# Reading a Nanobody Interface on an Stc1 Domain-Containing Protein

The target is an Stc1 domain-containing protein from Bacillus, and the binder is a nanobody, each numbered sequentially along the chain shown.

Target sequence: MQQSKKRCSYCKKYKDLDQFHECKSNFDGLQGRCKPCNNRTRNTNKKTLIIPVEIDGEMIDHRYCKTCEELKPLDQFFSNGRGGRKAHCKPCYVEKVKKSKAIREALKNNRPDQARAIA

Starting nanobody: QVQLQESGGGLVQAGGSLRLSCAASGTISSYDLMGWYRQAPGKEREFVATITRRGRTNYADSVKGRFTISRDNAKNTVYLQMNSLKPEDTAVYYCAVADDADTGELYWGQGTQVTVSS

Predicted structure:
């Protein structure tokens, strides 16, 4: 029961677990942002971090996949419908959707242990 | 808010090695991403290598197999071991960090010169 802490996805500081709201769909049951950061206005002025990489003499825009943490060209990410890209690369996004469907089906069938196993 | 101090640059013969270090200090205590960029005269600053908090590395093709990036999260320090150096590696090397690998911006150091003679 010692010093369990979670890193806030917004301010990047480690916080005690009681500083995070519940989120049953996450594997650890907690939201990614700490309570103070969750209470801030969701300022959307932050832009996607783009890293140009030279490939065959040409500068190609890349970004990180939030799942596998690999640096990949933008065309490896599905459109988000608003001129931007999803934050997970295509393979990771497909797997994420598959798991979400399977978890919802297990919960609909009253199998919370099965839903946890898939997560 | 973030101060970056690079060290370890210098002059080395082709085939030689150098190890760069960069310590981050300031109000931000942890970084999603730490990395290195370089800029040769007359060229744009280019990506060299990055390492995430969990240790995932990404390298430019031109340095794969020769350069190794690592980090010490307790010291907020990132390293670049550069082996088998070539004259084409001559550049000012810049440390870069981001608190969030998904959004935001990079913070830059002042740079350290690496010169590789033939």
């Amino acid at each position: 029961m010692q010093q369990s802490k979670k890193r806030c996805s917004y301010c990047k500081k480690y916080k005690d677990l009681d500083q995070f709201h519940e989120c049953k769909s996450n594997f650890d049951g907690l939201q990614g942002r700490c309570k103070p950061c969750n209470n801030r206005t969701r300022n959307t002025n932050k832009k996607t971090l783009i890293i140009p990489v030279e490939i065959d003499g040409e500068m190609i825009d890349h970004r990180y996949c939030k799942t596998c943490e690999e640096l990949k060209p933008l065309d490896q990410f599905f459109s988000n419908g608003r001129g931007g890209r999803k934050a997970h690369c295509k393979p990771c996004y497909v797997e994420k959707v598959k798991k979400s469907k399977a978890i919802r089906e297990a919960l609909k069938n009253n199998r919370p242990d099965q839903a946890r196993a898939i997560a | 808010q973030v101060q970056l101090q690079e060290s370890g640059g210098g002059l080395v013969q082709a085939g030689g090695s150098l190890r760069l270090s960069c310590a981050a200090s300031g109000t931000i205590s942890s970084y999603d991403l730490m990395g290195w960029y370089r800029q040769a005269p007359g060229k744009e600053r280019e990506f060299v290598a990055t390492i995430t908090r969990r240790g995932r590395t990404n390298y430019a093709d031109s340095v794969k197999g020769r350069f190794t990036i690592s980090r010490d999260n307790a010291k907020n320090t990132v390293y670049l071991q550069m082996n088998s150096l070539k004259p084409e590696d001559t550049a000012v090397y810049y440390c870069a960090v981001a608190d969030d690998a998904d959004t935001g911006e990079l913070y830059w150091g002042q740079g350290t010169q690496v010169t590789v003679s033939s």

The structures and the verdicts on binding below are all computed; none rests on a measured affinity.

## 1. A101K + T103Y + L106Y

A101K + T103Y + L106Y on the target: probable impairment, and a large one, by prediction. All three edits fall in CDR3. In the starting design, the binder's Ala101 rests against the target's Tyr64, Thr103 against Lys46 and Lys47, and Leu106 against Leu49. The model finds no dependable placement for the mutant, so its contacts cannot say which edit is at fault. The start remains the incumbent.

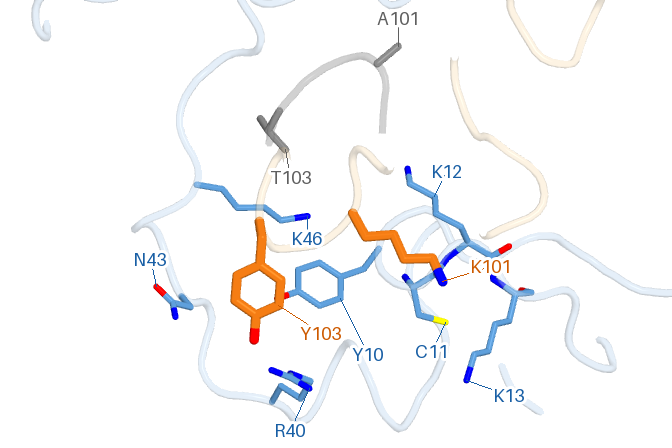
A101K and T103Y, with the old side chains gray, the new ones orange and target residues including Tyr10, Lys12 and Lys46 blue; the mutant is laid onto the earlier pose. Dashes in these pictures mark polar contacts in a single prediction; some don't hold up in repeat predictions, and the text doesn't count them.

## 2. D32Q + R53W + E105F

What D32Q + R53W + E105F produces, where the target is concerned, is much weaker predicted binding. In CDR1, Asp32 forms a salt bridge with the target's Arg7; in CDR2, Arg53 lies against that same arginine despite the like charge; in CDR3, Glu105 only grazes Leu49. No trustworthy pose emerges for the mutant. One plausible factor is that neutral Gln32 cannot replace the charge pairing with Arg7. The incumbent stays.

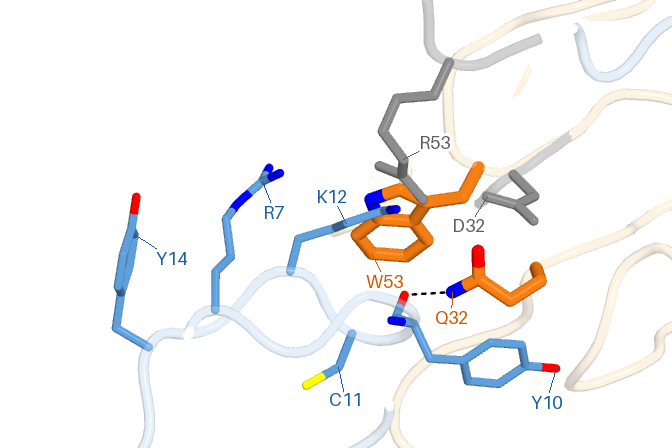
D32Q and R53W beside the target's Arg7, Tyr10 and Lys12.

## 3. D102L + T103Y

The predicted outcome of D102L + T103Y is a gain in binding to the target. Both residues sit in CDR3. Asp102 pairs its charge with the target's Arg63 and touches Lys66; Leu102 gives up the salt bridge, keeps the backbone-to-backbone hydrogen bond with Leu49, and lies against Tyr64 and Lys66. Tyr103 touches Lys46 and Thr48, where Thr103 met Lys46 and Lys47. Apolar contact with Tyr64 may outweigh the lost charge pair, though the two edits are not separated here. Both carry forward in the new incumbent.

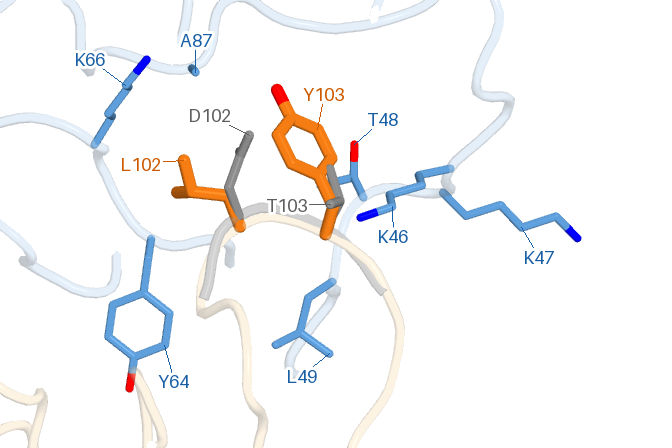
D102L and T103Y beside the target's Lys46, Thr48, Leu49, Tyr64 and Lys66.

## 4. A101K + L106Y

Mutant A101K + L106Y; the target binding is predicted to be preserved. In CDR3, Ala101 merely grazes Leu49 and Tyr64, while Lys101 lies along Tyr64 and forms a salt bridge with Glu69. Tyr106 keeps Leu106's contact with Leu49 and adds Ile51. These extra contacts bring no predicted gain, and the contacts do not explain why. There is a lesson about position 102, however: this mutant differs from the first trial's only in having Leu102 instead of Asp102, and it fares far better. The incumbent stays.

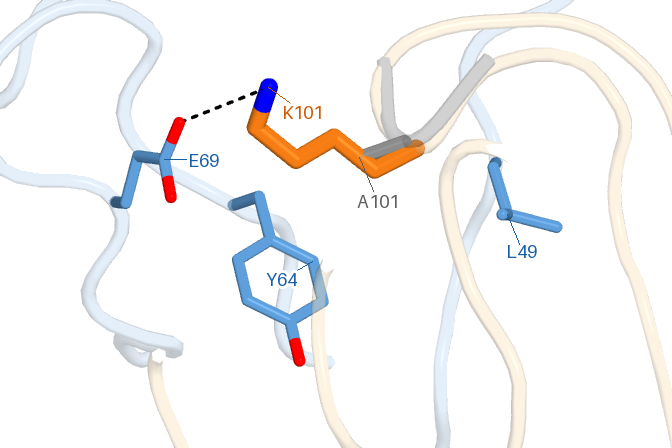
A101K beside the target's Leu49, Tyr64 and Glu69.

## 5. L102I + L106R

Summary line: L102I + L106R and predicted binding to the target. Direction: downward. Ile102 retains all of Leu102's listed contacts, with Leu49, Tyr64 and Lys66. Arg106 still touches Leu49, and its side chain hydrogen-bonds to the backbone of Ile50, but Gly104 nearby loses its backbone bond with Lys47. A likely factor is the charge that Arg106 brings to a spot otherwise served by apolar contact. The incumbent stays.

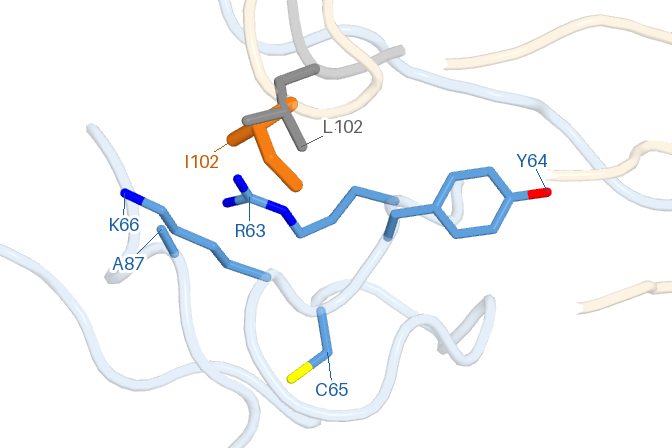
L102I beside the target's Arg63, Tyr64 and Lys66.

## 6. R54Q + Y103E + L106R

R54Q + Y103E + L106R on the target: probable impairment, according to the model. In CDR2, Arg54 lies against Glu69 and forms a salt bridge with it; Gln54 keeps only the touch. In CDR3, Glu103 reaches Lys46 but not Thr48, and Arg106 again bonds to the backbone of Ile50. The lost charge pair at Glu69 offers one reasonable explanation, but three edits arrive together. The incumbent stays.

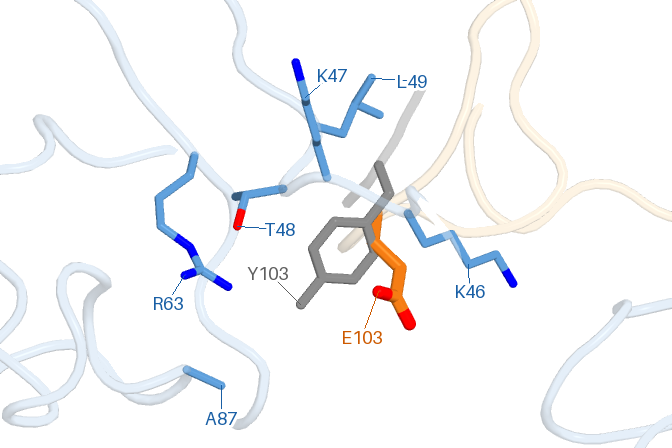
Y103E beside the target's Lys46, Lys47 and Thr48.

## 7. N58M + L106Y

What N58M + L106Y produces, where the target is concerned, is essentially unaltered predicted binding. Asn58, in CDR2, hydrogen-bonds through its side chain to the backbone of Leu71 and rests against that residue; Met58 keeps only the apolar contact. Tyr106 touches Leu49 and Ile51. Elsewhere, Asp32 pairs with Arg7 and Asp100 with Lys12, while Thr52 loses its contact with Glu69. The new charge pairs may offset the lost hydrogen bond. The incumbent stays.

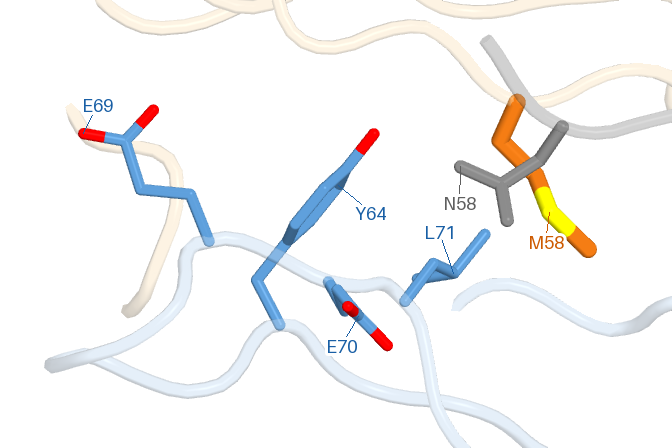
N58M beside the target's Glu69, Glu70 and Leu71.

## 8. R56S + L102D + G104R

The predicted outcome of R56S + L102D + G104R is a heavy loss of binding to the target. In CDR2, Arg56 bonds to the backbone of Cys68 and forms a salt bridge with Glu70, a pairing that Ser56 cannot make. In CDR3, Asp102 restores the starting residue, and Arg104 replaces a glycine whose backbone bonds with that of Lys47. No reliable pose results. A large side chain where there was none could disturb the loop, but the blame cannot be assigned. The incumbent stays.

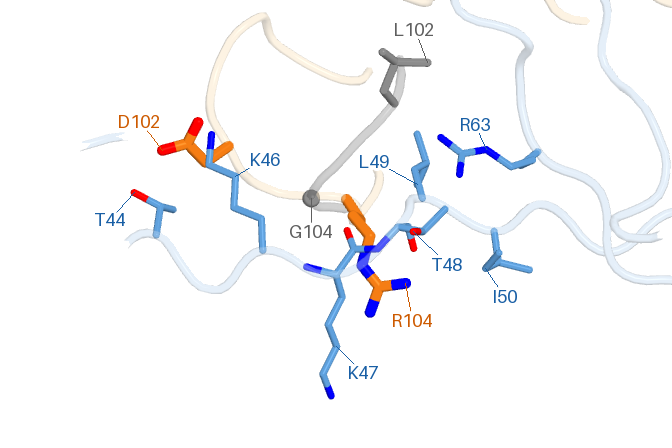
L102D and G104R near the target's Lys46, Lys47, Leu49 and Arg63, with the mutant laid onto the earlier pose.

## 9. R54A + L102F + L106D

Mutant R54A + L102F + L106D; the target binding is predicted to be severely diminished. Ala54 cannot form Arg54's salt bridge with Glu69, Phe102 replaces the leucine that touches Tyr64 and Lys66, and Asp106 replaces the one against Leu49. The model gives no dependable pose. Placing a negative charge beside apolar Leu49 is a plausible contributor. The incumbent stays.

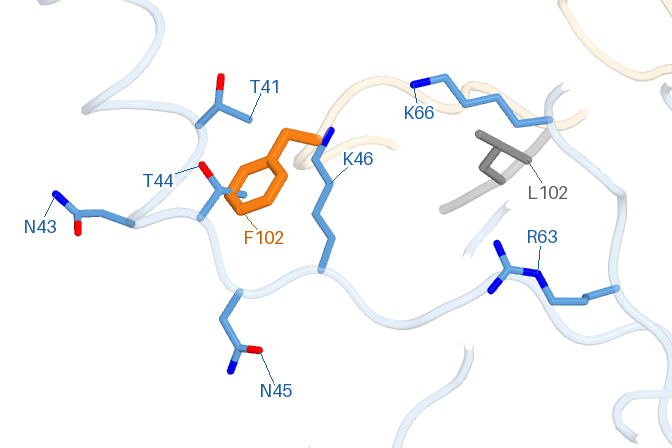
L102F near the target's Asn43, Lys46, Arg63 and Lys66, with the mutant laid onto the earlier pose.

## 10. L33F + G104A

Summary line: L33F + G104A and predicted binding to the target. Direction: downward, and steeply. Yet the contacts look healthy. In CDR1, Leu33 touches only Tyr64, whereas Phe33 also reaches Leu49 and Ile51. In CDR3, Ala104 keeps glycine's backbone bond with Lys47. Nothing in these contacts accounts for the drop, a reminder that more contact need not mean better predicted binding. The incumbent stays.

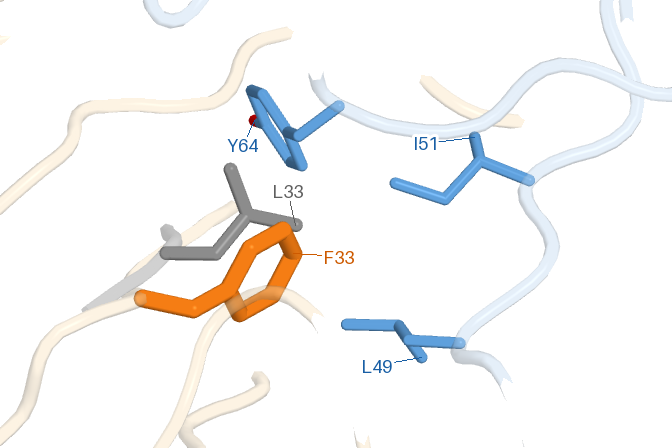
L33F beside the target's Leu49, Ile51 and Tyr64.

## 11. R56T + Y103I

R56T + Y103I on the target: probable wash, by the model's reckoning. Thr56 gives up the salt bridge with Glu70 and the bond to the backbone of Cys68, but hydrogen-bonds to Glu69 and rests against it. Ile103 touches Lys47, where Tyr103 touched Lys46 and Thr48. Asn58 also gains a bond to the backbone of Glu69. These replacement polar contacts may cover the loss of arginine's charge. The incumbent stays.

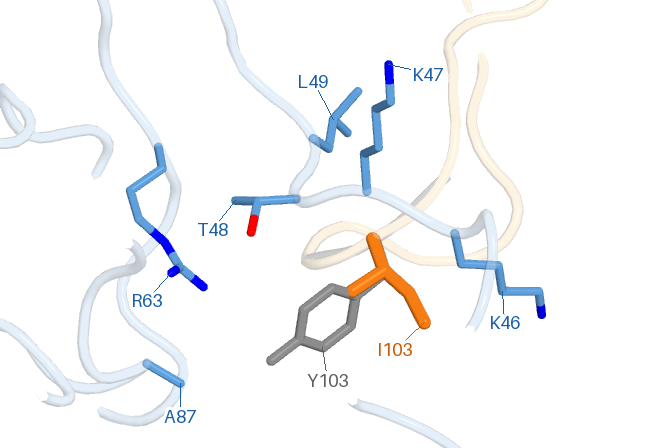
Y103I beside the target's Lys46, Lys47 and Thr48.

## 12. R53S + A101I + L102Y

What R53S + A101I + L102Y produces, where the target is concerned, is weaker predicted binding. Neither Arg53 nor Ser53 holds a lasting contact with the target. Ile101 rests against Tyr64, but Tyr102 keeps only the backbone bond with Leu49, losing Leu102's contacts with Tyr64 and Lys66, and the whole pose shifts. Tyrosine may simply be too large for leucine's place. The incumbent stays.

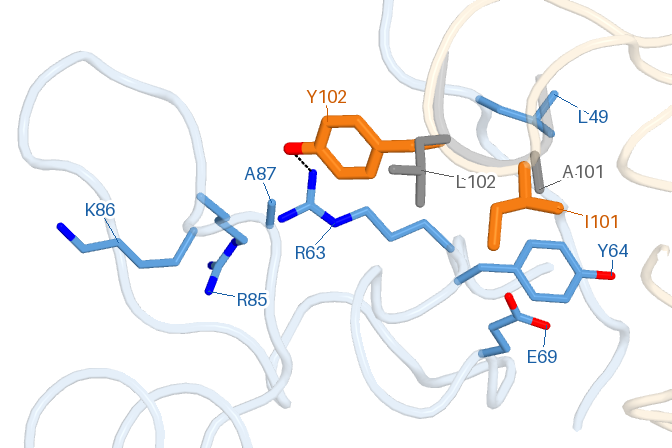
L102Y and A101I beside the target's Leu49, Tyr64 and Glu69, with the old binder laid onto the new pose.

## 13. R56N + G104F + L106M

The predicted outcome of R56N + G104F + L106M is a severe loss of binding to the target. Asn56 lacks the charge that pairs Arg56 with Glu70, Phe104 puts a bulky ring in glycine's place, and Met106 replaces the leucine against Leu49. No credible pose is found. Bulk at position 104 is again a reasonable suspect, though not an isolated one. The incumbent stays.

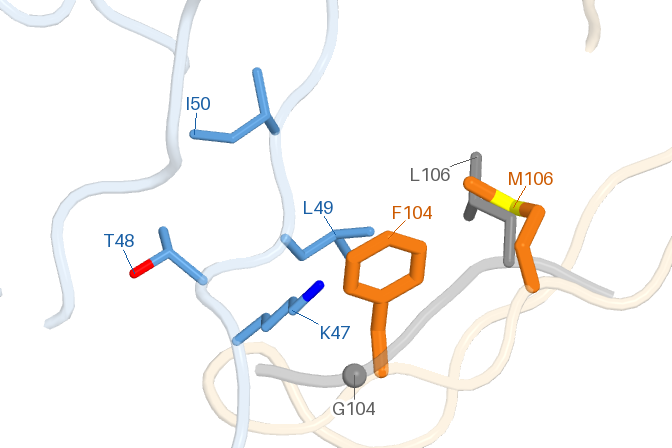
G104F and L106M near the target's Lys47, Thr48, Leu49 and Ile50, with the mutant laid onto the earlier pose.

## 14. R56N + Y103T

Mutant R56N + Y103T; the target binding is predicted to be diminished. Asn56 still touches Glu69 but loses the salt bridge with Glu70 and the bond to the backbone of Cys68. Thr103, the starting residue, touches Lys47. Since R56T + Y103I also lost that salt bridge at no predicted cost, the smaller surface of Thr103 may matter here. The incumbent stays.

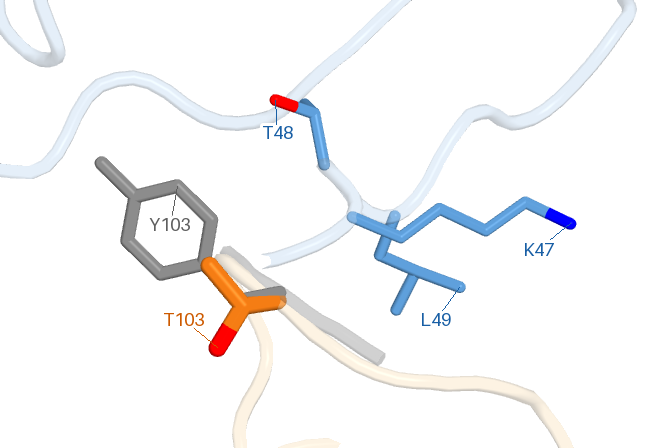
Y103T beside the target's Lys47, Thr48 and Leu49, with the old binder laid onto the new pose.

## 15. T52I + A101K + L106Y

Summary line: T52I + A101K + L106Y and predicted binding to the target. Direction: upward. In CDR2, Ile52 loses Thr52's hydrogen bond to Glu69 but still rests against Tyr64 and Glu69. Lys101 again forms its salt bridge with Glu69, and Tyr106 touches Leu49. Because A101K + L106Y alone were a wash on this same background, T52I appears to tip the balance, perhaps because an apolar side chain suits Tyr64's aromatic ring. All three edits carry forward in the new incumbent.

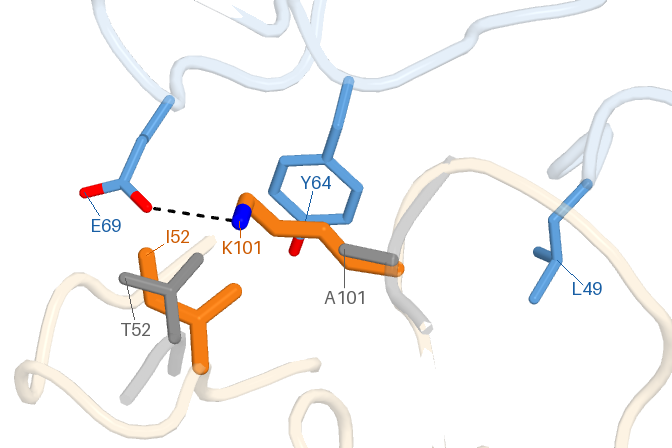
T52I and A101K beside the target's Leu49, Tyr64 and Glu69.

## 16. Y103E + Y106H

Y103E + Y106H on the target: probable impairment, and a large one, by prediction. Tyr103 only grazes its surroundings in this incumbent, whereas Glu103 rests against Lys46 and Lys47. His106 keeps Leu49 and adds Ile51, while Leu33 loses its touch on Leu49. Opposite charges near the lysines ought to help, so the contacts leave the fall unexplained. The incumbent stays.

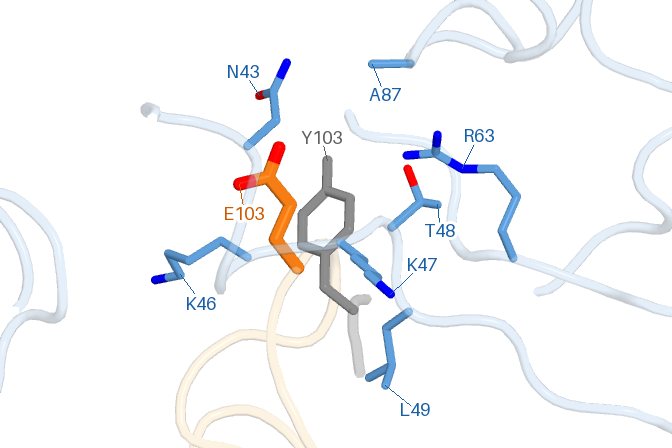
Y103E beside the target's Lys46, Lys47, Thr48 and Leu49.

## The overall best design

The best design is the mutant from trial 15, which carries T52I, A101K, D102L, T103Y and L106Y relative to the start. It is predicted to bind far better than the start, though the modelled interface is only moderately confident.

Final nanobody: QVQLQESGGGLVQAGGSLRLSCAASGTISSYDLMGWYRQAPGKEREFVATIIRRGRTNYADSVKGRFTISRDNAKNTVYLQMNSLKPEDTAVYYCAVADDKLYGEYYWGQGTQVTVSS

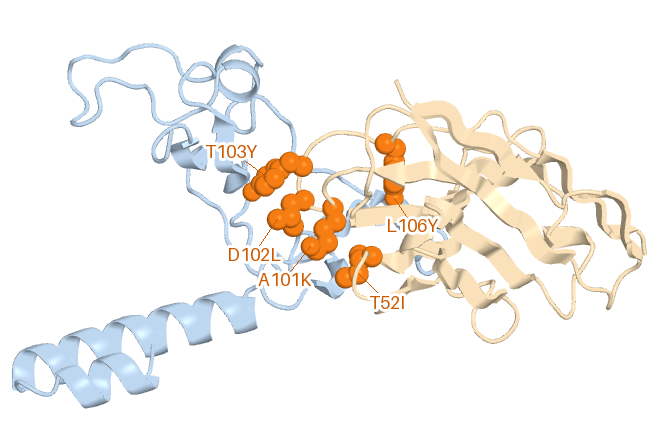
The whole final complex, with the target pale blue, the binder pale orange and the side chains that differ from the start shown as orange spheres.

## What this target wants from a binder

The predictions favor an apolar center flanked by charge pairing. Around the target's Tyr64, they favor leucine at 102, the best-supported choice, and isoleucine at 52. Isoleucine, phenylalanine and tyrosine at 102 all appeared in losing mutants, always with other edits.

Around Glu69 and Glu70, positive side chains suit the site: Arg54, Arg56 and Lys101 all form salt bridges in the final model. Arg56 is not strictly essential, since threonine was tolerated alongside Y103I, and Lys101 showed no benefit until Ile52 joined it.

Against Leu49, position 106 accepts leucine or tyrosine; arginine, aspartate, methionine and histidine all came with losses. At 103, tyrosine is favored and isoleucine tolerated, while glutamate fared poorly twice despite the nearby lysines. Gly104 is best left alone: every mutant that replaced it fell sharply, though never by that edit alone.